Client: How can a small helical binder hold on to a surface where tyrosines and nonpolar side chains lie among polar and charged groups? The target is a bacterial protein, putative 2'-deoxynucleoside 5'-phosphate N-hydrolase 1.

The target sequence is MQMYFAASIAGGRNFLPTYQRMADHIKELGHAVLTEHIVAPDVWHQESGLTPEQIYQRDVIWLQQADGVIAEVSNPSLGVGYEICYALFLAKPVLCLYHESVLLSRMILGNHRPGLRLCAYQQAEEWQKAIELFLQDCTQSPGSEPSTTVRPARV

The starting binder, 64 residues long, is GRRELSDVEREFVEFMAEFMGMDEEQAVEMFFNMLDNAEKNGYSPEEIDDMLEMMIEFMAEFSN

Predicted structure:
């Protein structure tokens, strides 16, 4: 499958090693990552030659091609929020991962939307398992509806 | 036929056009394409408005 990995560029470079491990884990499980540039150390140079319209058009094409979206949302970002909304309206399944130490927007925490899965993590094993289960559900059938939320958030 | 945009839908389209640096006309077209997909997938008008408000709030947090 082809996955759209969404993560903050502007505020998230301290999380770059985590983003890299998440993208690597998706590929180790046998799936492609459309948005590999997000985890590149030189992402600002790779995009410096593009207009805002060109960047947007590329990202929309990738969202349309994607079988699902995996978003790291510990650092809020305009682009990531837009990508999540667009993906859900395209009926793409979305997994949002966030570190449990971070305050997440009340709107995201309070939403129980079809196709949107939230997973708090503290340890790498937690987001690894979440990604694995999410990809497993995506590969069973394109257009398969998630019927129930199986992982309650820890409170 | 294109219907009139609600206040929240207009705010989303204007924010999106300004943030992305694109024509307002393109943003409106893209927005209606998004709505068509949401309706096809069973989102109610209330659920759509809630999602748009969430996205506007999320995007506004980054802008500041």
């Amino acid at each position: 499958m082809q996955m759209y990995f969404a993560a903050s560029i502007a505020g998230g470079r301290n999380f770059l090693p985590t983003y890299q491990r998440m993208a690597d884990h998706i590929k180790e499980l046998g799936h492609a990552v459309l948005t590999e540039h997000i985890v590149a150390p030189d992402v600002w140079h790779q995009e410096s030659g593009l207009t805002p319209e060109q960047i947007y058009q590329r990202d929309v094409i990738w969202l349309q091609q994607a079988d699902g979206v995996i978003a790291e949302v510990s650092n809020p970002s305009l682009g990531v929020g837009y990508e999540i909304c667009y993906a859900l309206f395209l009926a793409k399944p979305v997994l949002c991962l966030y570190h449990e130490s971070v305050l997440l927007s009340r709107m995201i925490l309070g939403n129980h939307r079809p196709g949107l899965r939230l997973c708090a993590y503290q340890q790498a094993e937690e987001w690894q398992k979440a990604i694995e289960l999410f990809l497993q559900d995506c590969t069973q059938s394109p257009g398969s509806e998630p019927s129930t939320t199986v992982r309650p958030a820890r409170v | 036929g294109r219907r009139e945009l609600s206040d929240v839908e207009r705010e989303f389209v204007e924010f999106m056009a300004e943030f992305m640096g694109m024509d307002e006309e393109q943003a409106v077209e893209m927005f209606f394409n998004m709505l068509d997909n949401a309706e096809k997938n069973g989102y109610s008008p209330e659920e759509i408005d809630d999602m748009l408000e969430m996205m506007i709030e999320f995007m506004a947090e980054f802008s500041n």

Consultant: It has to cover the greasy parts without burying polar groups that have no partner. The starting design, our first reference, meets the target with three helices, largely through methionines and phenylalanines. All structures here are computed, and each change in binding reflects a model's judgment of the interface, not a measurement.

Client: Take M34L. Met34, in the binder's second helix, rests against target Tyr86 and Phe89.

Consultant: Predicted affinity is about the same, so the reference stands. The model cannot place this candidate reliably, which leaves leucine's contacts unknown.

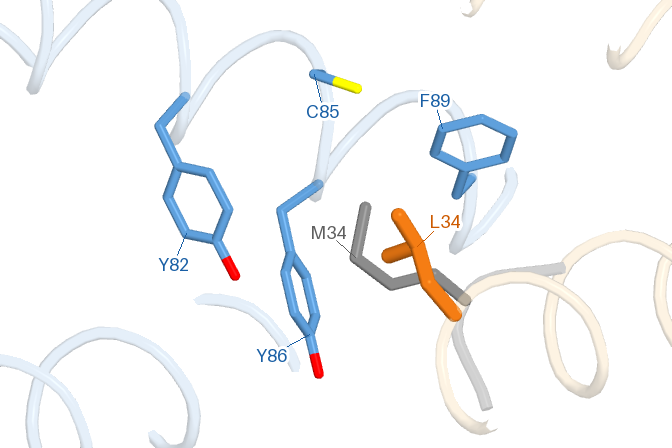
M34L near target Tyr82, Cys85, Tyr86 and Phe89, with the old side chain gray, the new one orange and the target's residues blue. Throughout, dashed lines are the polar contacts of just the one model drawn; the text goes by what most predictions agree on, which may be fewer bonds.

Client: What about S63A? Ser63, at the end of the third helix, only grazes target Leu78.

Consultant: The modelled interface is essentially unchanged, and the serine stays. Alanine makes no lasting contact, so the position is probably too peripheral for this swap to matter.

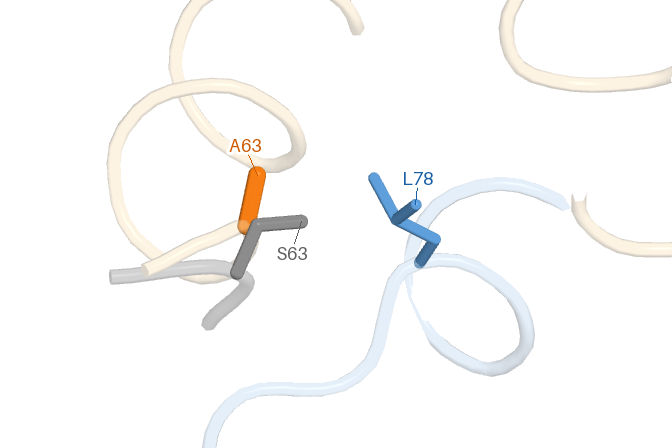
S63A beside target Leu78, with the old binder laid onto the new pose.

Client: And M59I? Met59, in the same helix, leans on target Leu78.

Consultant: The modelled interaction is about as strong as before. The pose is too uncertain to show how the branched side chain fits, and we keep methionine.

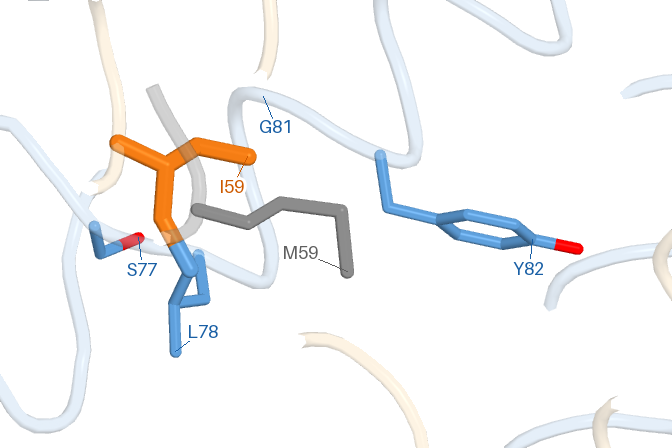
M59I near target Ser77, Leu78, Gly81 and Tyr82.

Client: E53M changes a third-helix glutamate that just brushes target Met107.

Consultant: It is computed to be neutral and is not kept. The methionine finds no steady partner, and added nonpolar surface presumably helps little unless it is buried.

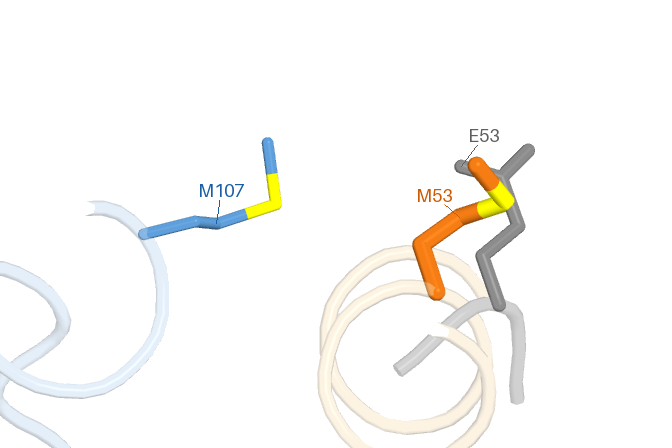
E53M beside target Met107.

Client: How does A38F/L52M fare? Ala38 in the second helix and Leu52 in the third both touch target Phe89.

Consultant: Predicted affinity is lower, so both are dropped. No dependable pose emerges. A ring in place of a methyl group could crowd Phe89, but the two mutations cannot be separated here.

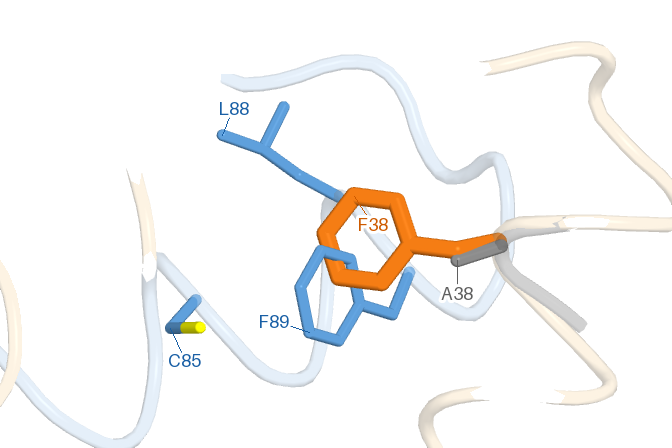
A38F near target Cys85, Leu88 and Phe89, with the variant laid onto the earlier design's pose.

Client: Then A38Q alone, changing that same alanine against target Phe89?

Consultant: The modelled interface deteriorates, and alanine stays. The placement is again uncertain, but both candidates with a larger residue here lose ground, which suggests there is little room.

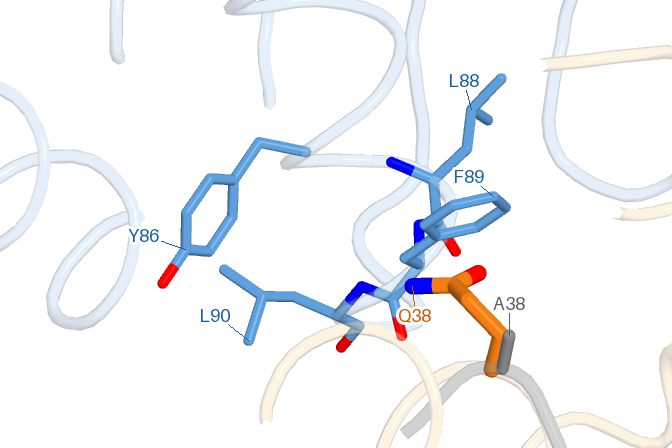
A38Q near target Tyr86, Leu88, Phe89 and Leu90, with the variant laid onto the earlier design's pose.

Client: F19Y adds a hydroxyl to a first-helix ring that lies on target Leu78.

Consultant: Predicted affinity hardly moves, so the reference holds. Tyrosine keeps Leu78 and reaches target Gly79, but gains no hydrogen bond. The shared ring probably does the work.

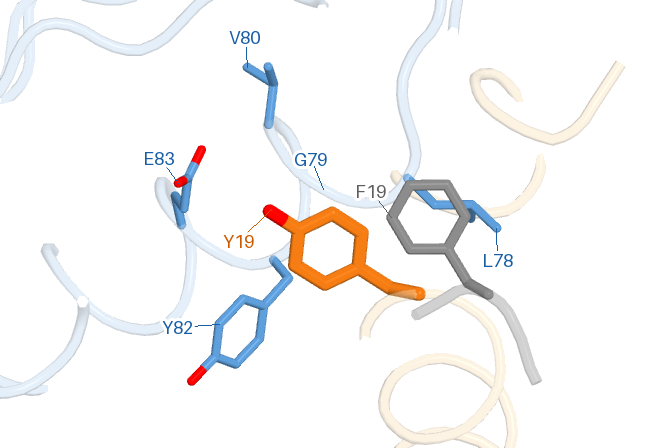
F19Y near target Leu78, Gly79 and Tyr82, with the old binder laid onto the new pose.

Client: What does N37H do? Asn37, in the second helix, touches target Leu90.

Consultant: The modelled interaction gets stronger, and this candidate becomes the reference. His37 keeps Leu90, adds contact with target Tyr86 and hydrogen bonds to target Gln64. Histidine likely suits this mixed patch because it offers a flat face to the nonpolar neighbors and a nitrogen to the amide.

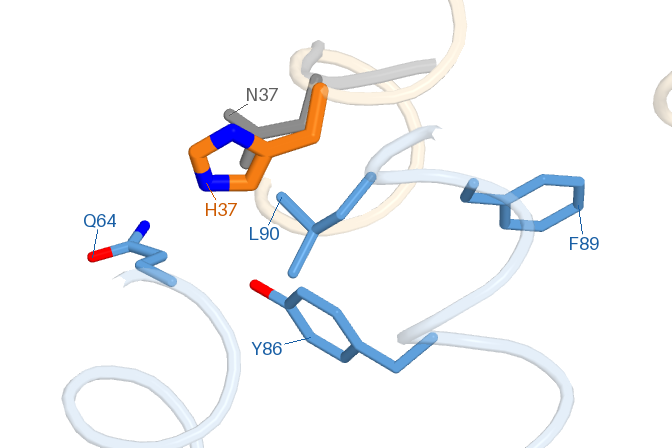
N37H among target Gln64, Tyr86, Phe89 and Leu90, with the old binder laid onto the new pose.

Client: Consider M51G. Met51, in the third helix, nestles against target Leu88, Phe89 and Arg113.

Consultant: That is computed to be unfavorable, and is set aside. There is no trustworthy pose to inspect, but glycine removes the whole side chain and tends to loosen helices. Either could explain it.

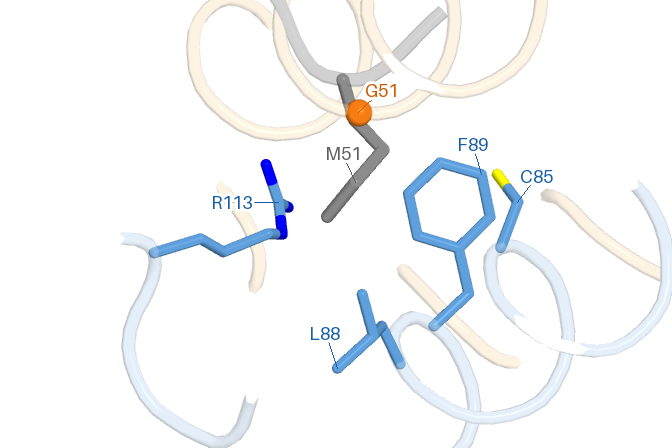
M51G near target Cys85, Leu88, Phe89 and Arg113.

Client: And Y43Q? Tyr43, in a binder loop, lies against target Leu88 and Phe89 and hydrogen bonds to the Leu88 backbone.

Consultant: Predicted affinity is far lower, so tyrosine remains. The model cannot settle on a pose. Glutamine can form hydrogen bonds too, but probably cannot match the reach and broad face of the tyrosine.

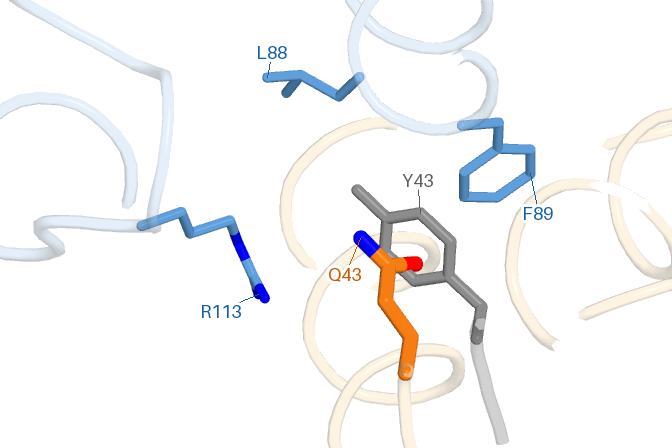
Y43Q near target Leu88, Phe89 and Arg113.

Client: M20H/M30E replaces two methionines, in the first and second helices. Both touch target Tyr56, and Met30 also bonds to it through its backbone.

Consultant: The modelled interface improves, and the pair joins His37 in the reference. His20 contacts target Tyr56 and Tyr82. Glu30 still lies against Tyr56 and, though the backbone bond is gone, hydrogen bonds to target Gln57. This patch seems to welcome polar groups that preserve the packing, but neither mutation can take sole credit.

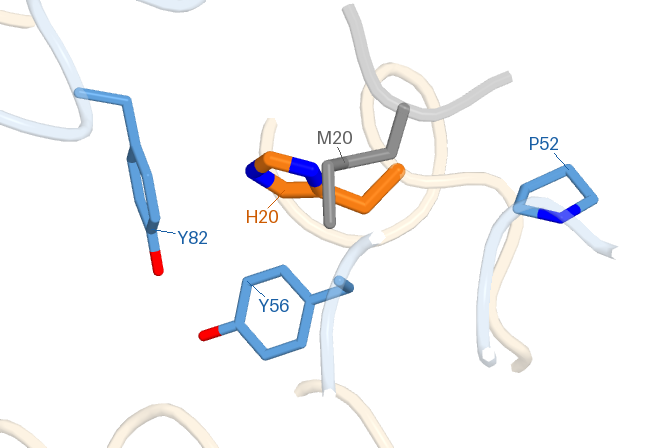
M20H near target Pro52, Tyr56 and Tyr82.

Client: What about M22L/M51N? Binder loop residue Met22 touches target Tyr56, while Met51 now reaches target Cys85, Leu88, Phe89, Asn111 and Arg113.

Consultant: The modelled interaction gets weaker, and the pair is not kept. Leu22 shifts to target Glu53, and Asn51 retains only Phe89. Together with the glycine result, that hints that position 51 needs a long nonpolar side chain, although this candidate cannot apportion the loss.

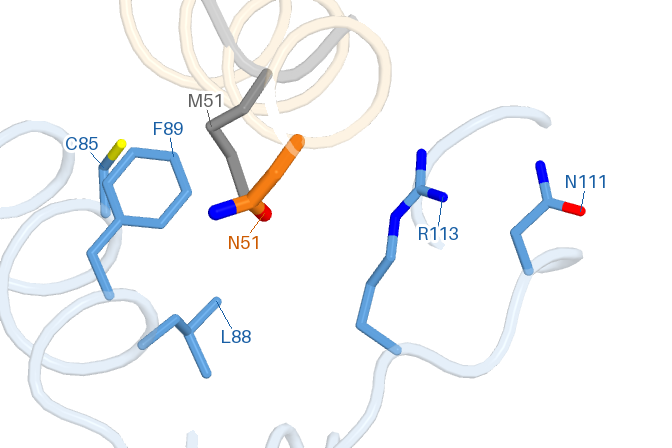
M51N near target Cys85, Leu88, Phe89, Asn111 and Arg113.

Client: Take M22Y/N41A. Met22 touches target Tyr56, and Asn41, in the second helix, contacts target Ala91 and hydrogen bonds to the backbone of target Phe89.

Consultant: The modelled interface deteriorates sharply, so the reference stands. The pose is unreliable. Alanine cannot make that side-chain hydrogen bond, but the bulky tyrosine may also be responsible.

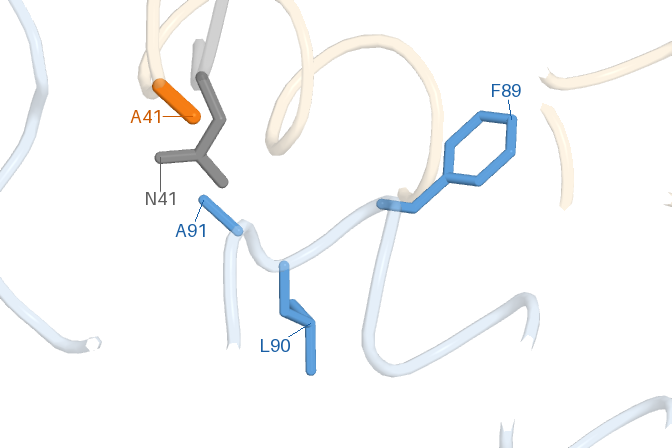
N41A near target Phe89, Leu90 and Ala91.

Client: N33S changes a second-helix residue with no lasting contact to the target.

Consultant: Predicted affinity is much lower, and Asn33 stays. Serine makes no steady contact either, yet the bond from binder His37 to target Gln64 disappears. The effect may be indirect, and the contacts do not explain its size.

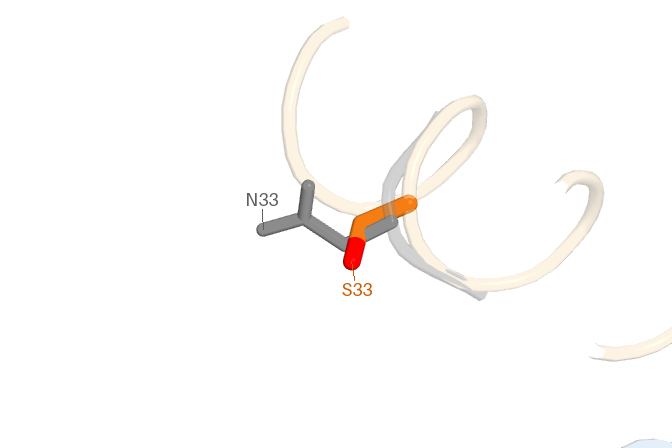
N33S, with no target residue close enough to be drawn.

Client: How about M16L? Met16, in the first helix, rests on target Tyr82.

Consultant: It is computed to be strongly unfavorable and is dropped. Leucine still touches Tyr82, but binder Glu30 and His37 lose their bonds to target Gln57 and Gln64. New interactions, including a salt bridge from binder Asp50 to target Arg113, apparently do not compensate. The branched side chain may shift how the helices sit.

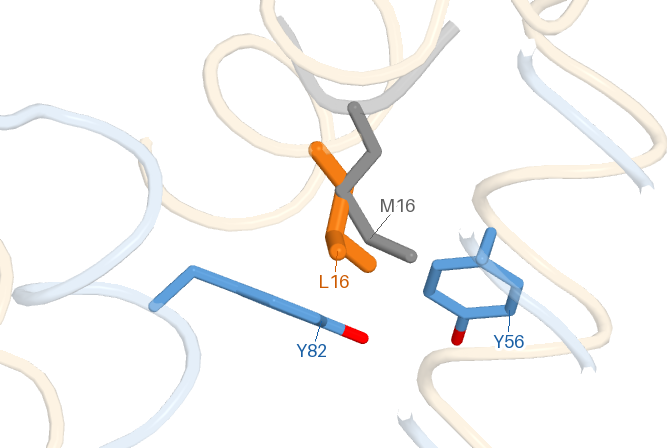
M16L near target Tyr56 and Tyr82.

Client: And F15Y/N41D? Phe15, in the first helix, has no steady target contact, while Asn41 touches target Ala91 and bonds to the target's Phe89 backbone.

Consultant: The modelled interaction gets much weaker, with no convincing pose, and neither mutation is kept. Aspartate lacks the amide hydrogens that a backbone carbonyl would need from a partner. Losing that donor fits both candidates altered at position 41, though each carries a second mutation.

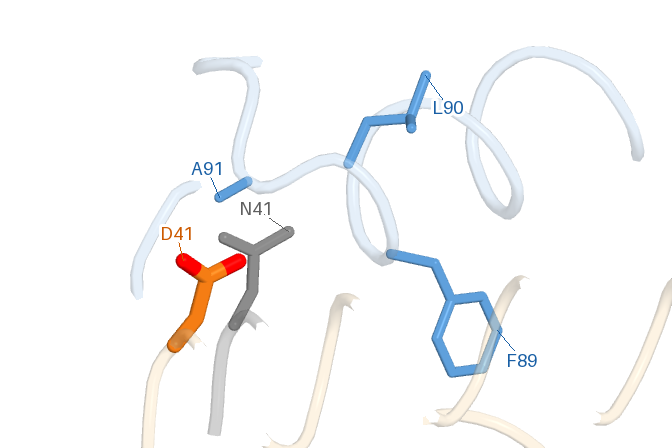
N41D near target Phe89, Leu90 and Ala91.

Client: What does M22L do by itself, replacing the loop methionine on target Tyr56?

Consultant: Predicted affinity is higher, and this becomes the reference. Leu22 keeps Tyr56 and adds target Glu53, so its compact shape may fit better between them. This also points to M51N as the cause of the earlier pair's decline.

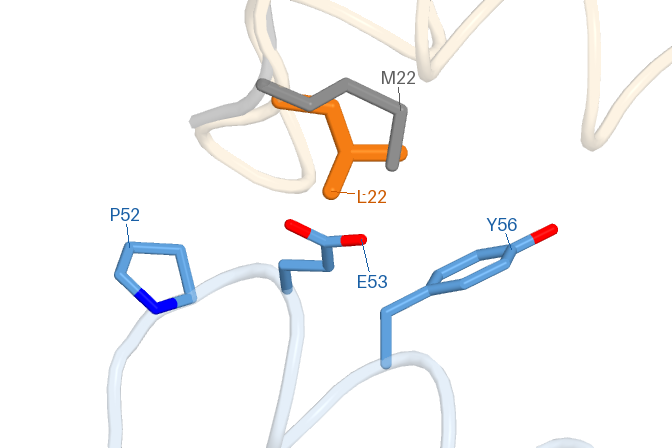
M22L near target Pro52, Glu53 and Tyr56.

Client: Consider M16L/L35K. Met16 rests on target Tyr82, and Leu35, in the second helix, has no regular contact with the target.

Consultant: The modelled interface deteriorates badly, and the reference is unchanged. Leu16 touches Tyr82, Lys35 finds no steady partner, and binder His37 again loses its bond to target Gln64. The resemblance to M16L alone suggests that leucine could account for it, leaving the lysine's effect unknown.

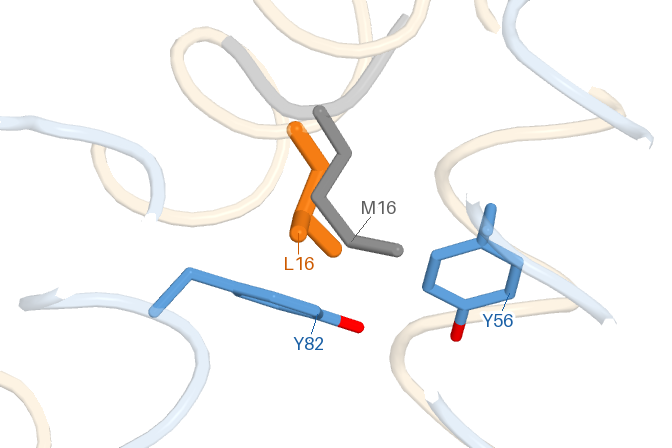
M16L near target Tyr56 and Tyr82.

Client: Which design comes out best overall?

Consultant: The one carrying M20H/M22L/M30E/N37H. Its predicted affinity is far higher than the starting binder's, and its interface is modelled with confidence.

Its sequence is GRRELSDVEREFVEFMAEFHGLDEEQAVEEFFNMLDHAEKNGYSPEEIDDMLEMMIEFMAEFSN

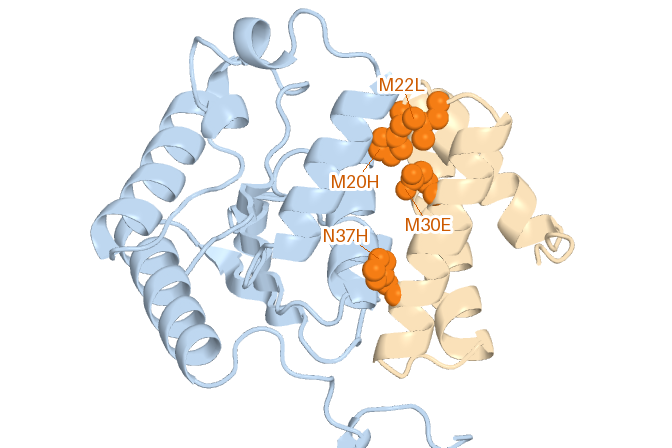
The whole final complex, with the target pale blue, the binder pale orange and the side chains that differ from the start as orange spheres.

Client: So what does this target want from a binder?

Consultant: The predictions favor a nonpolar core with well-placed hydrogen bonds around it. Binder Phe19, Phe58, Met59 and Phe62 cover target Leu78, while Phe12, Met16 and Met55 meet target Tyr82. Around target Phe89, they favor a long nonpolar residue at binder position 51, a small one at 38, tyrosine at 43 and probably asparagine at 41, these last two bonding to the target's backbone.

They also favor binder His37 reaching target Gln64 and, around target Tyr56, binder Leu22 along with the His20 and Glu30 pair, the glutamate bonding to target Gln57.

On this computed evidence, avoid enlarging binder position 38, shortening 51, removing the ring at 43, or putting leucine at 16 or serine at 33. A similar side chain, or one that makes no contact, can still change how the rest of the binder meets the target.